# Reading a minibinder's interface with CoA pyrophosphatase

The target is CoA pyrophosphatase from Pseudomonadota: MRIEARLSHSDAPADPEAEARAAWPPEVARVLFPAPLIRAAVLMPLVERPGGLAVLLTRRSDHLRDHPGQISFPGGRVEPGDVGPLATALREMDEELGIKPARVGVAGYLPAQAVVTGFVVTPVVGFLPPDIDVRPDAREVAEAFEVPLSYVLDLANLRESTRTVRGIQVPVCEYSYAGHRIWGATASMLRKLSELISA

The starting minibinder: MTPEERIELMRQRAIDYGKHLKETKVRFNNALKELKDFIKSGDENIEDAELLKERLKNALDTYKRAAKKFLEAVDRWIRALEGEEPS

Predicted structure:
Amino acid sequence: MRIEARLSHSDAPADPEAEARAAWPPEVARVLFPAPLIRAAVLMPLVERPGGLAVLLTRRSDHLRDHPGQISFPGGRVEPGDVGPLATALREMDEELGIKPARVGVAGYLPAQAVVTGFVVTPVVGFLPPDIDVRPDAREVAEAFEVPLSYVLDLANLRESTRTVRGIQVPVCEYSYAGHRIWGATASMLRKLSELISA
Amino acid sequence: MTPEERIELMRQRAIDYGKHLKETKVRFNNALKELKDFIKSGDENIEDAELLKERLKNALDTYKRAAKKFLEAVDRWIRALEGEEPS
Repeated sequence: MRIEARLSHSDAPADPEAEARAAWPPEVARVLFPAPLIRAAVLMPLVERPGGLAVLLTRRSDHLRDHPGQISFPGGRVEPGDVGPLATALREMDEELGIKPARVGVAGYLPAQAVVTGFVVTPVVGFLPPDIDVRPDAREVAEAFEVPLSYVLDLANLRESTRTVRGIQVPVCEYSYAGHRIWGATASMLRKLSELISA
Repeated sequence: MTPEERIELMRQRAIDYGKHLKETKVRFNNALKELKDFIKSGDENIEDAELLKERLKNALDTYKRAAKKFLEAVDRWIRALEGEEPS
């Protein structure tokens, strides 16, 4: 099965906020995600390994004021001059991990997701070759590590629950791998990828 | 690129950053209003209060970064007017 075939819509969404809101009833979206949202993009890197693809993740530097130690994909806020979410994701991955855009084989996009902390995130899926040299910027990234895609695809590893936000029950999920707790938007994106690949 | 073309390019970039700055200000004002309304309502839900505070912090940080980027773009335009090479 080819992951690209499951992501065959290669165009970035023209309006990521509208796309993300469409996943919710409008009255719920107004409560959970008062507009407008801060636009962001991440790169979900799939590294080629002998045992199969592995997902590359980062742990935030312990020196950062916000969310120290949190597990995330490389990425950040859209800036003027970025031509679409791909440009944002590639720029951020280069800055954070020293991975040049030329080394990334773009597979496609996941649907944009609204995050209750005020962001809309467009995930870009990309392949990395097995000889990739990851050079974390210690100011932003404490550690880069890999999770086998097979682990993510095994539903026994997914924990699901709900969280109440502004009186609304919101589904949440979590993975635990090698002492790392992966939750929030990062886990949600992994779950979505798993759903698309398994469909 | 001619000096005149570079000046026009830097001018247009400064305009674009200014539009972005305006957008981030709107987001900041909306996040501020949301938290102020929550406080006025008398709602005592701690998790919701912490979330709204985090939303405001994120919007403020984004607004501050946009202001810095706008000033940098204006500086590049000024340097182009003075005939200096882009950095």

Every structure here, and every rise, fall or tie in binding, is computed rather than measured.

## Helix 2 and the target's loops

How would binding shift if the binder took on E47Q and D48M?

Result: It is predicted to weaken greatly, and the starting design remains the template, our best so far. Binder E47 grazes target T164, while D48 lies against target R166 and hydrogen-bonds to its backbone. Methionine's side chain cannot replace that bond, which may be why the mutant has no reliable pose.

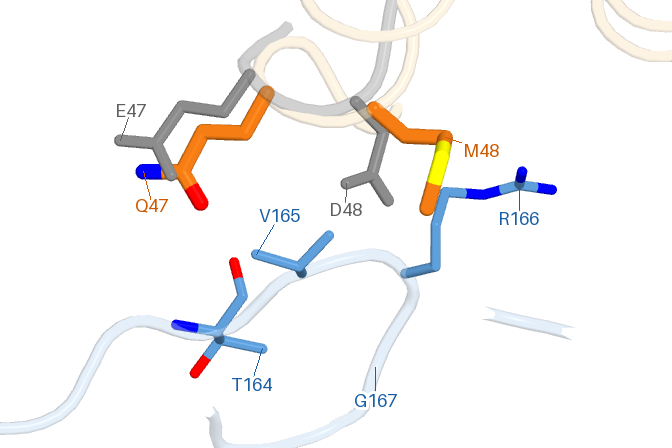
D48M and E47Q overlaid on the template's pose near target T164, V165, R166 and G167, with old side chains gray, new ones orange and target residues blue. Here and below, any dashes link polar atoms that lie close in one sampled model; the text goes by what most predictions agree on, which may be fewer bonds.

Can you tell how binding moves, if at all, with Y17F, N58Q and R65M?

Result: Sharply downward, by prediction. In the template, binder Y17 and N58 hydrogen-bond to the backbones of target P80 and T117 respectively, and binder R65 pairs with target E79. The mutant cannot be placed confidently, and no single mutation can be blamed.

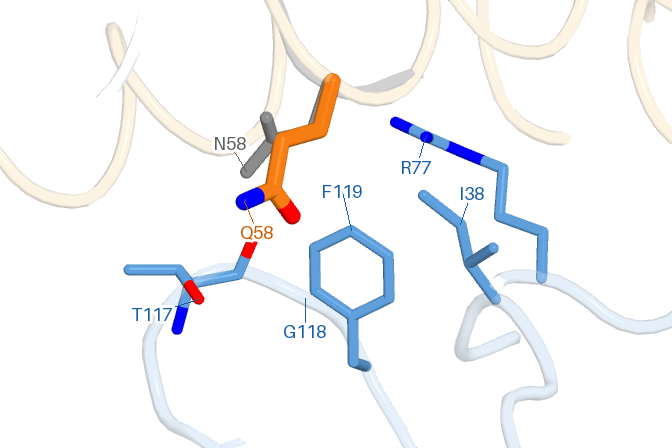
N58Q overlaid on the template's pose near target T117 and F119.

Imagine the template with E54D, N58L and R65E. How would its affinity compare?

Result: Lower affinity is expected. The shorter D54 loses the hydrogen bond to target H67, and binder E65 loses the bridge to target E79. L58 rests against target I38, G118 and F119 but gives up its backbone bond, so packing apparently fails to repay the polar losses.

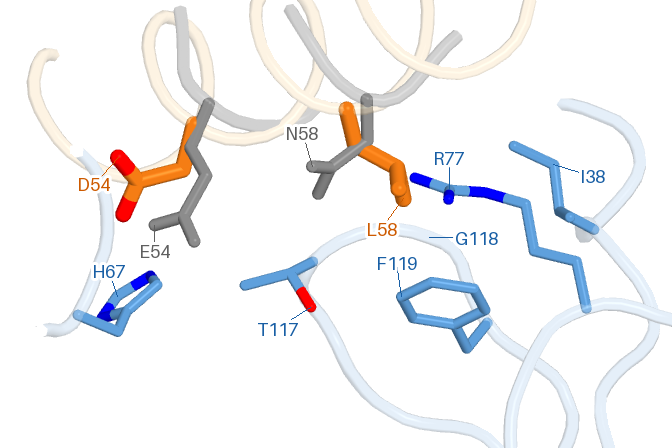
N58L and E54D with target I38, H67, T117 and F119.

## Both helices, from target R166 to P80

In which direction does the E34F, L51S, E54Y mutant take binding?

Result: Predicted binding deteriorates greatly, with no dependable pose. The mutations remove helix 1's salt bridge to target R166, a leucine covering target V116 and T117, and the glutamate bonded to target H67. Any of these could matter.

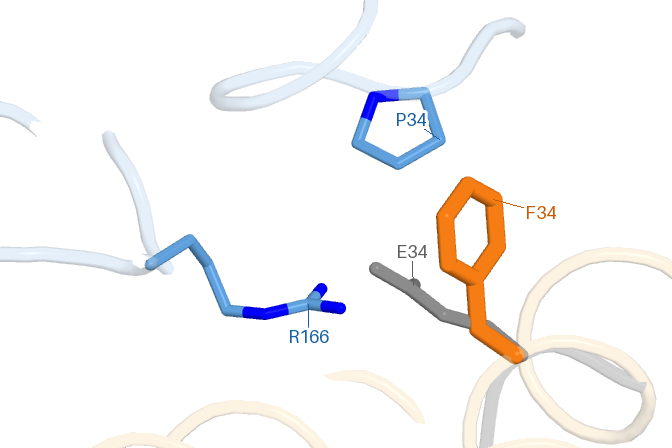
E34F overlaid on the template's pose beside target P34 and R166.

Should we prioritize D16A when choosing binders to make?

Result: Yes, predicted binding rises, and this mutant becomes the template. D16 on helix 1 has no steady partner, whereas alanine brushes target P80, and binder N30 now meets target A35. Alanine also favors helices, which may contribute.

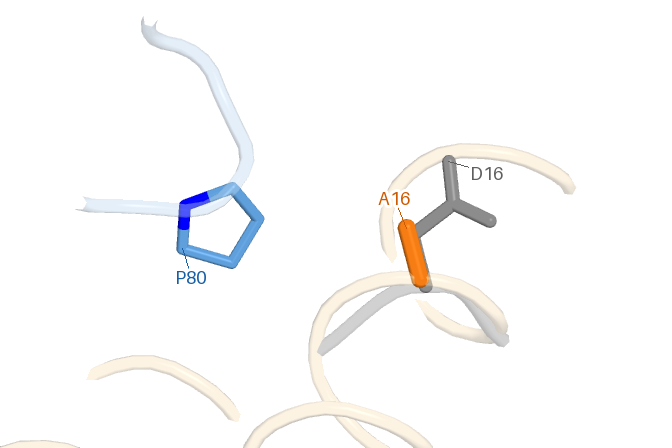
D16A beside target P80.

Do E34F, D48Y and E54Y together weaken or strengthen binding?

Result: They weaken it severely in the model, leaving no trustworthy pose. Binder E34 and D48 hold target R166, and E54 bonds to target H67. Bulky, uncharged rings probably suit these polar partners poorly.

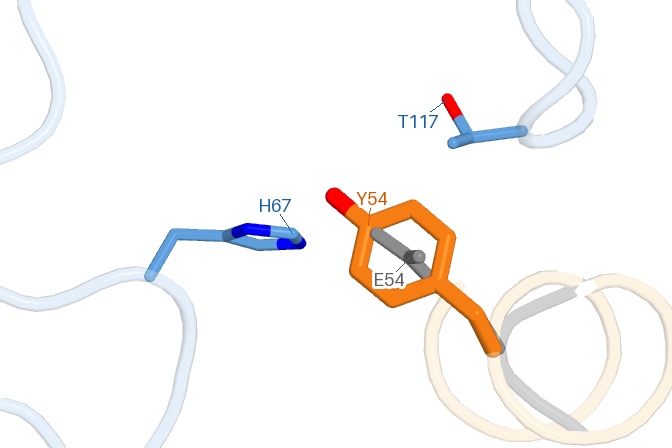
E54Y overlaid on the template's pose near target H67 and T117.

What would happen to binding if helix 2 took on A59E, D61R and K69N?

Result: It is predicted to fall steeply. Binder A59 grazes target I38, D61 grazes target R77, and K69 pairs with target E79. The mutant's placement is uncertain, but a charge beside isoleucine, repulsion between arginines and a lost salt bridge are all plausible costs.

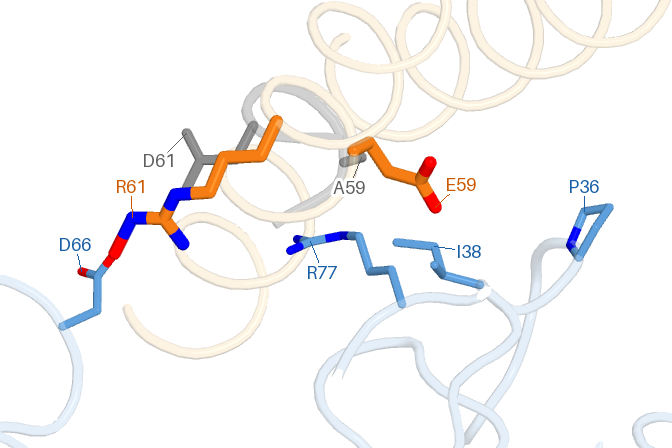
D61R and A59E overlaid on the template's pose near target I38, D66 and R77.

Can you say how binding responds to E23H with E54M?

Result: It drops far in the prediction, and no convincing pose emerges. Binder E23 has no steady contact in this template, so suspicion falls on losing E54's hydrogen bond to target H67, though that mutation is never tested alone.

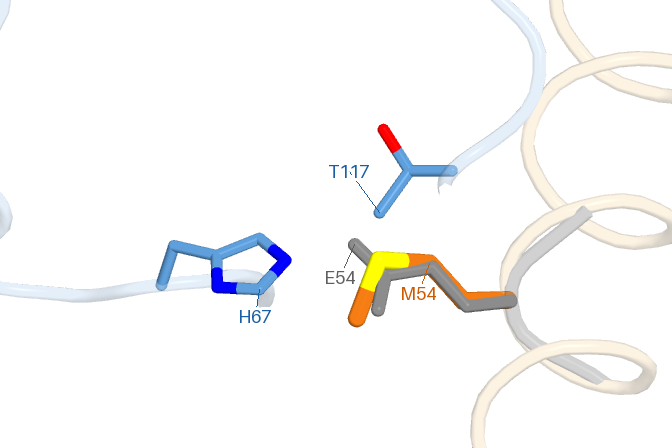
E54M overlaid on the template's pose near target H67 and T117.

Picture a mutant differing from the template only by E34I. How does its affinity compare?

Result: Its computed affinity is much lower, with no reliable pose. Isoleucine cannot form the salt bridge to target R166, which suggests that this pairing anchors helix 1. The same loss may contribute in both E34F mutants.

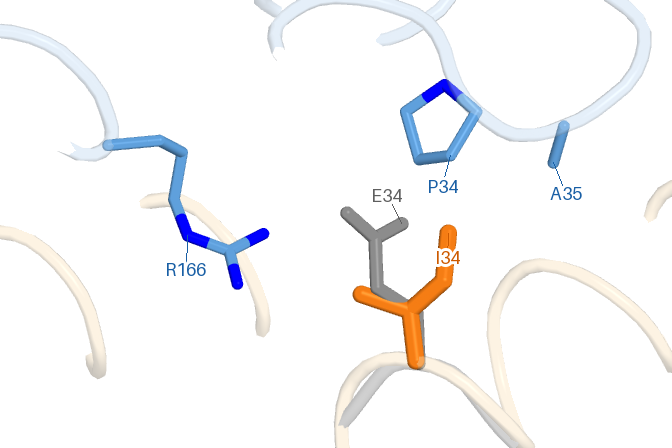
E34I overlaid on the template's pose beside target P34, A35 and R166.

## The surface around target I38 and T117

Which way, if any, does N58L alone move binding?

Result: Downward, by prediction. Leucine still contacts target T117 and F119, but the backbone hydrogen bond disappears, and binder E54 stops leaning on target T117. The site seems to want a polar amide more than extra hydrophobic surface.

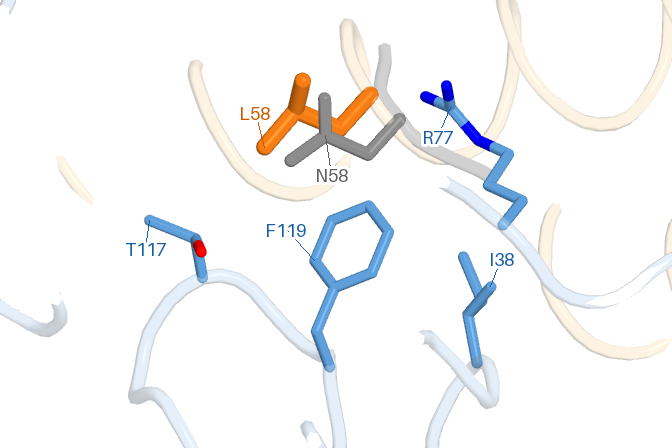
N58L among target I38, R77, T117 and F119.

Does a mutant carrying L9K, R27T and R65D deserve priority?

Result: Yes, modelled binding improves, and all three mutations enter the template. At binder position 65, an arginine uncomfortably near target R77 becomes an aspartate that pairs with it, although target E79 is close. T27 only skims target P36 and I38 and loses the backbone bond to target L37, while position 9 makes no steady contact either way. The charge reversal is an appealing explanation, but it is not isolated.

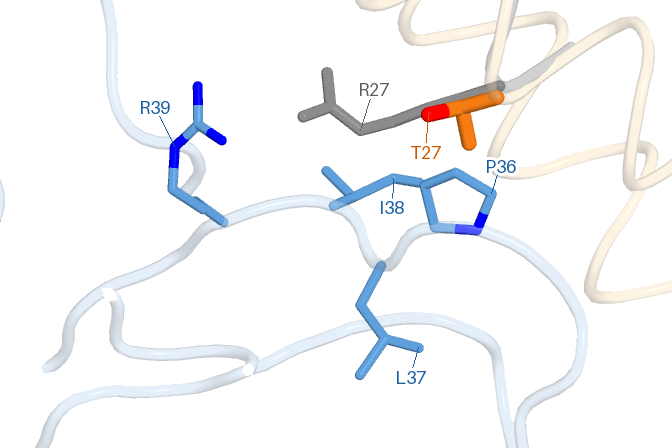
R27T beside target P36, L37, I38 and R39.

Do T27I and K57R strengthen or weaken binding?

Result: They are predicted to strengthen it, and both are carried forward. Isoleucine settles against target P36 and I38, which threonine hardly reaches. Binder R57 loses lysine's salt bridge to target D66 and approaches the like-charged target R65, so the hydrophobic packing seems the likelier source of the gain.

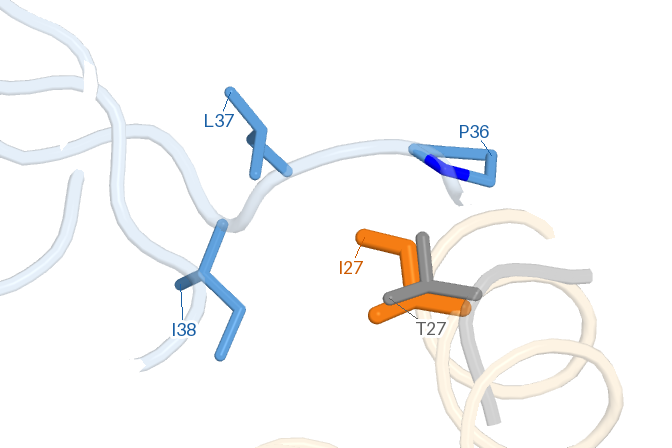
T27I beside target P36, L37 and I38.

How would binding shift with L51Q and A59V?

Result: It is expected to weaken greatly. Q51 keeps contact with target V116 and hydrogen-bonds to target R166, but leaves target T117. V59 presses on target I38, and the template's bridge from binder E23 to target R39 disappears. Either polarity at 51 or added bulk at 59 could disturb the fit.

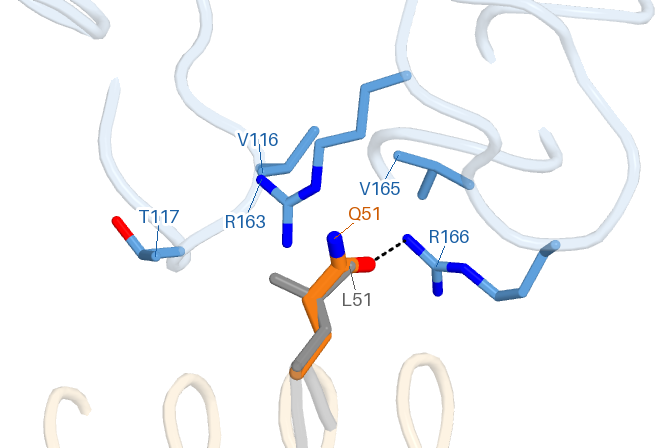
L51Q with target V116, T117 and R166.

## The charged patch around target R77

For F38L with D61S, what is the direction of any change?

Result: Predicted binding declines. Binder position 38 loses its faint contact with target R166. S61 trades a salt bridge to target R65 for a hydrogen bond to target R77, which no longer pairs with binder D65. New packing between E54 and target H67 apparently does not compensate.

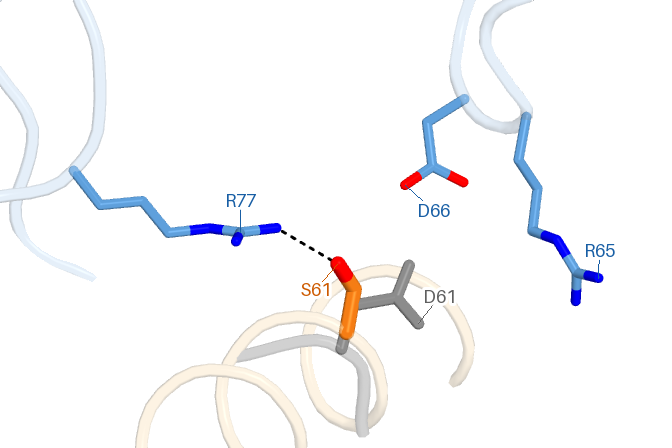
D61S among target R65, D66 and R77.

Is there reason to prioritize D65E?

Result: No particular reason, since computed binding is about the same and the template stays. The longer glutamate merely brushes target R77, losing the salt bridge but also the closeness to target E79. These effects may cancel, or the bridge may contribute little.

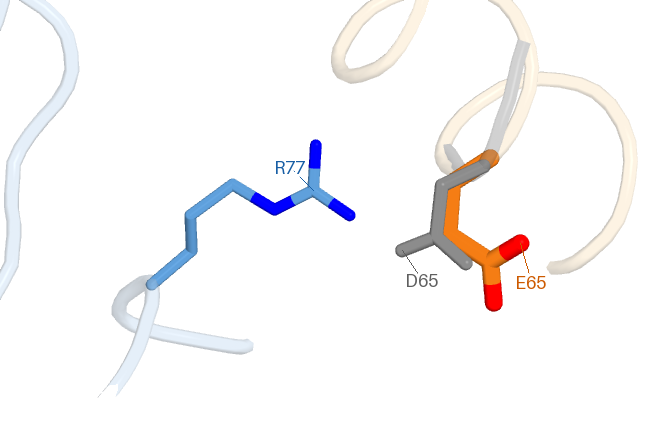
D65E beside target R77.

## The target segment from L32 to R39

Suppose the template gains Y17L and I27K. How would its affinity compare?

Result: Much lower affinity is predicted. L17 still rests on target P80. K27 contacts target P36 and bonds to the backbone of target L37, but leaves target I38. Binder E23 and N30 also lose target R39 and A35 respectively, suggesting that helix 1 sits less well.

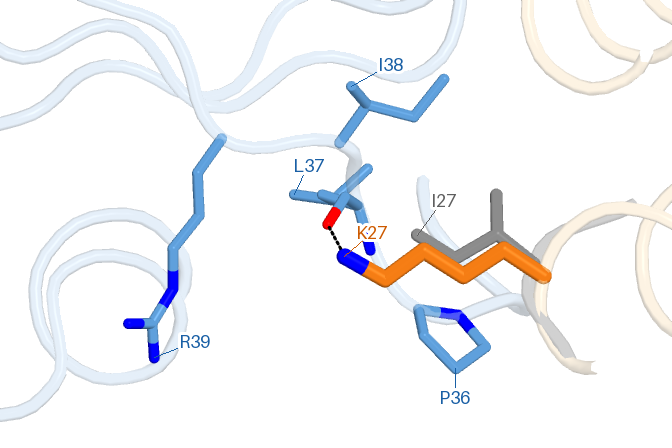
I27K beside target P36, L37, I38 and R39.

Would I27E, R55A and D61P weaken or strengthen binding?

Result: They weaken predicted binding drastically, and the pose becomes uncertain. Alanine cannot reproduce R55's hydrogen bonds to the backbones of target L32 and V116. E27 brings charge to a hydrophobic patch, while P61 removes the bridge to target R65 and may distort helix 2. Their effects cannot be separated.

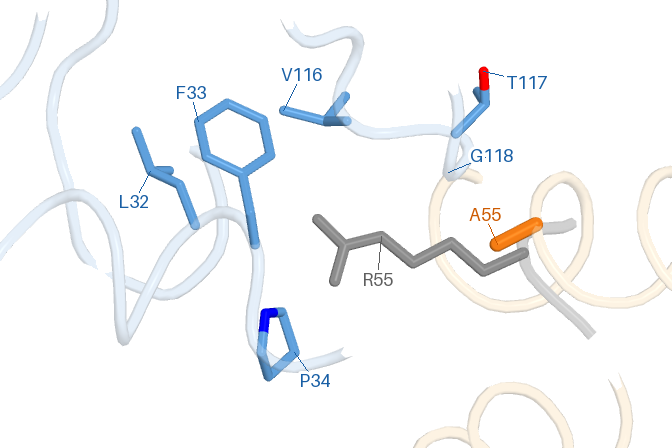
R55A overlaid on the template's pose near target L32, V116 and T117.

## The interface as a whole

The best design carries L9K, D16A, R27I, K57R and R65D, and is predicted to bind far better than the start: MTPEERIEKMRQRAIAYGKHLKETKVIFNNALKELKDFIKSGDENIEDAELLKERLRNALDTYKDAAKKFLEAVDRWIRALEGEEPS

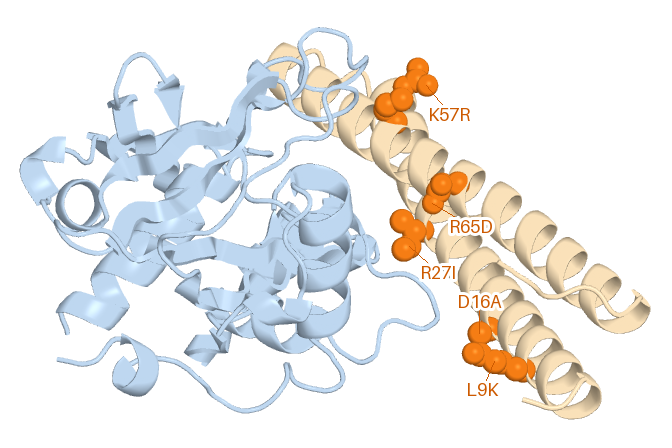
The final complex, with the target pale blue, the binder pale orange and side chains that differ from the start as orange spheres.

So what does this target want? The predictions favor glutamate at binder position 34 for target R166, asparagine at 58 for the backbone of target T117, and alanine over aspartate at 16. Single mutations support each choice.

With less certainty, combined mutations favor hydrophobic side chains at binder position 27, against target P36 and I38, and at 51, against target V116 and T117. They also favor keeping the binder's hydrogen-bonding D48, E54 and R55, its salt-bridging D61 and K69, and Y17 against target P80. Near target R77, either acid serves at binder position 65.

The predictions argue against replacing the polar anchors with hydrophobic or aromatic side chains and, more tentatively, against enlarging binder A59 or putting a charge at binder position 27.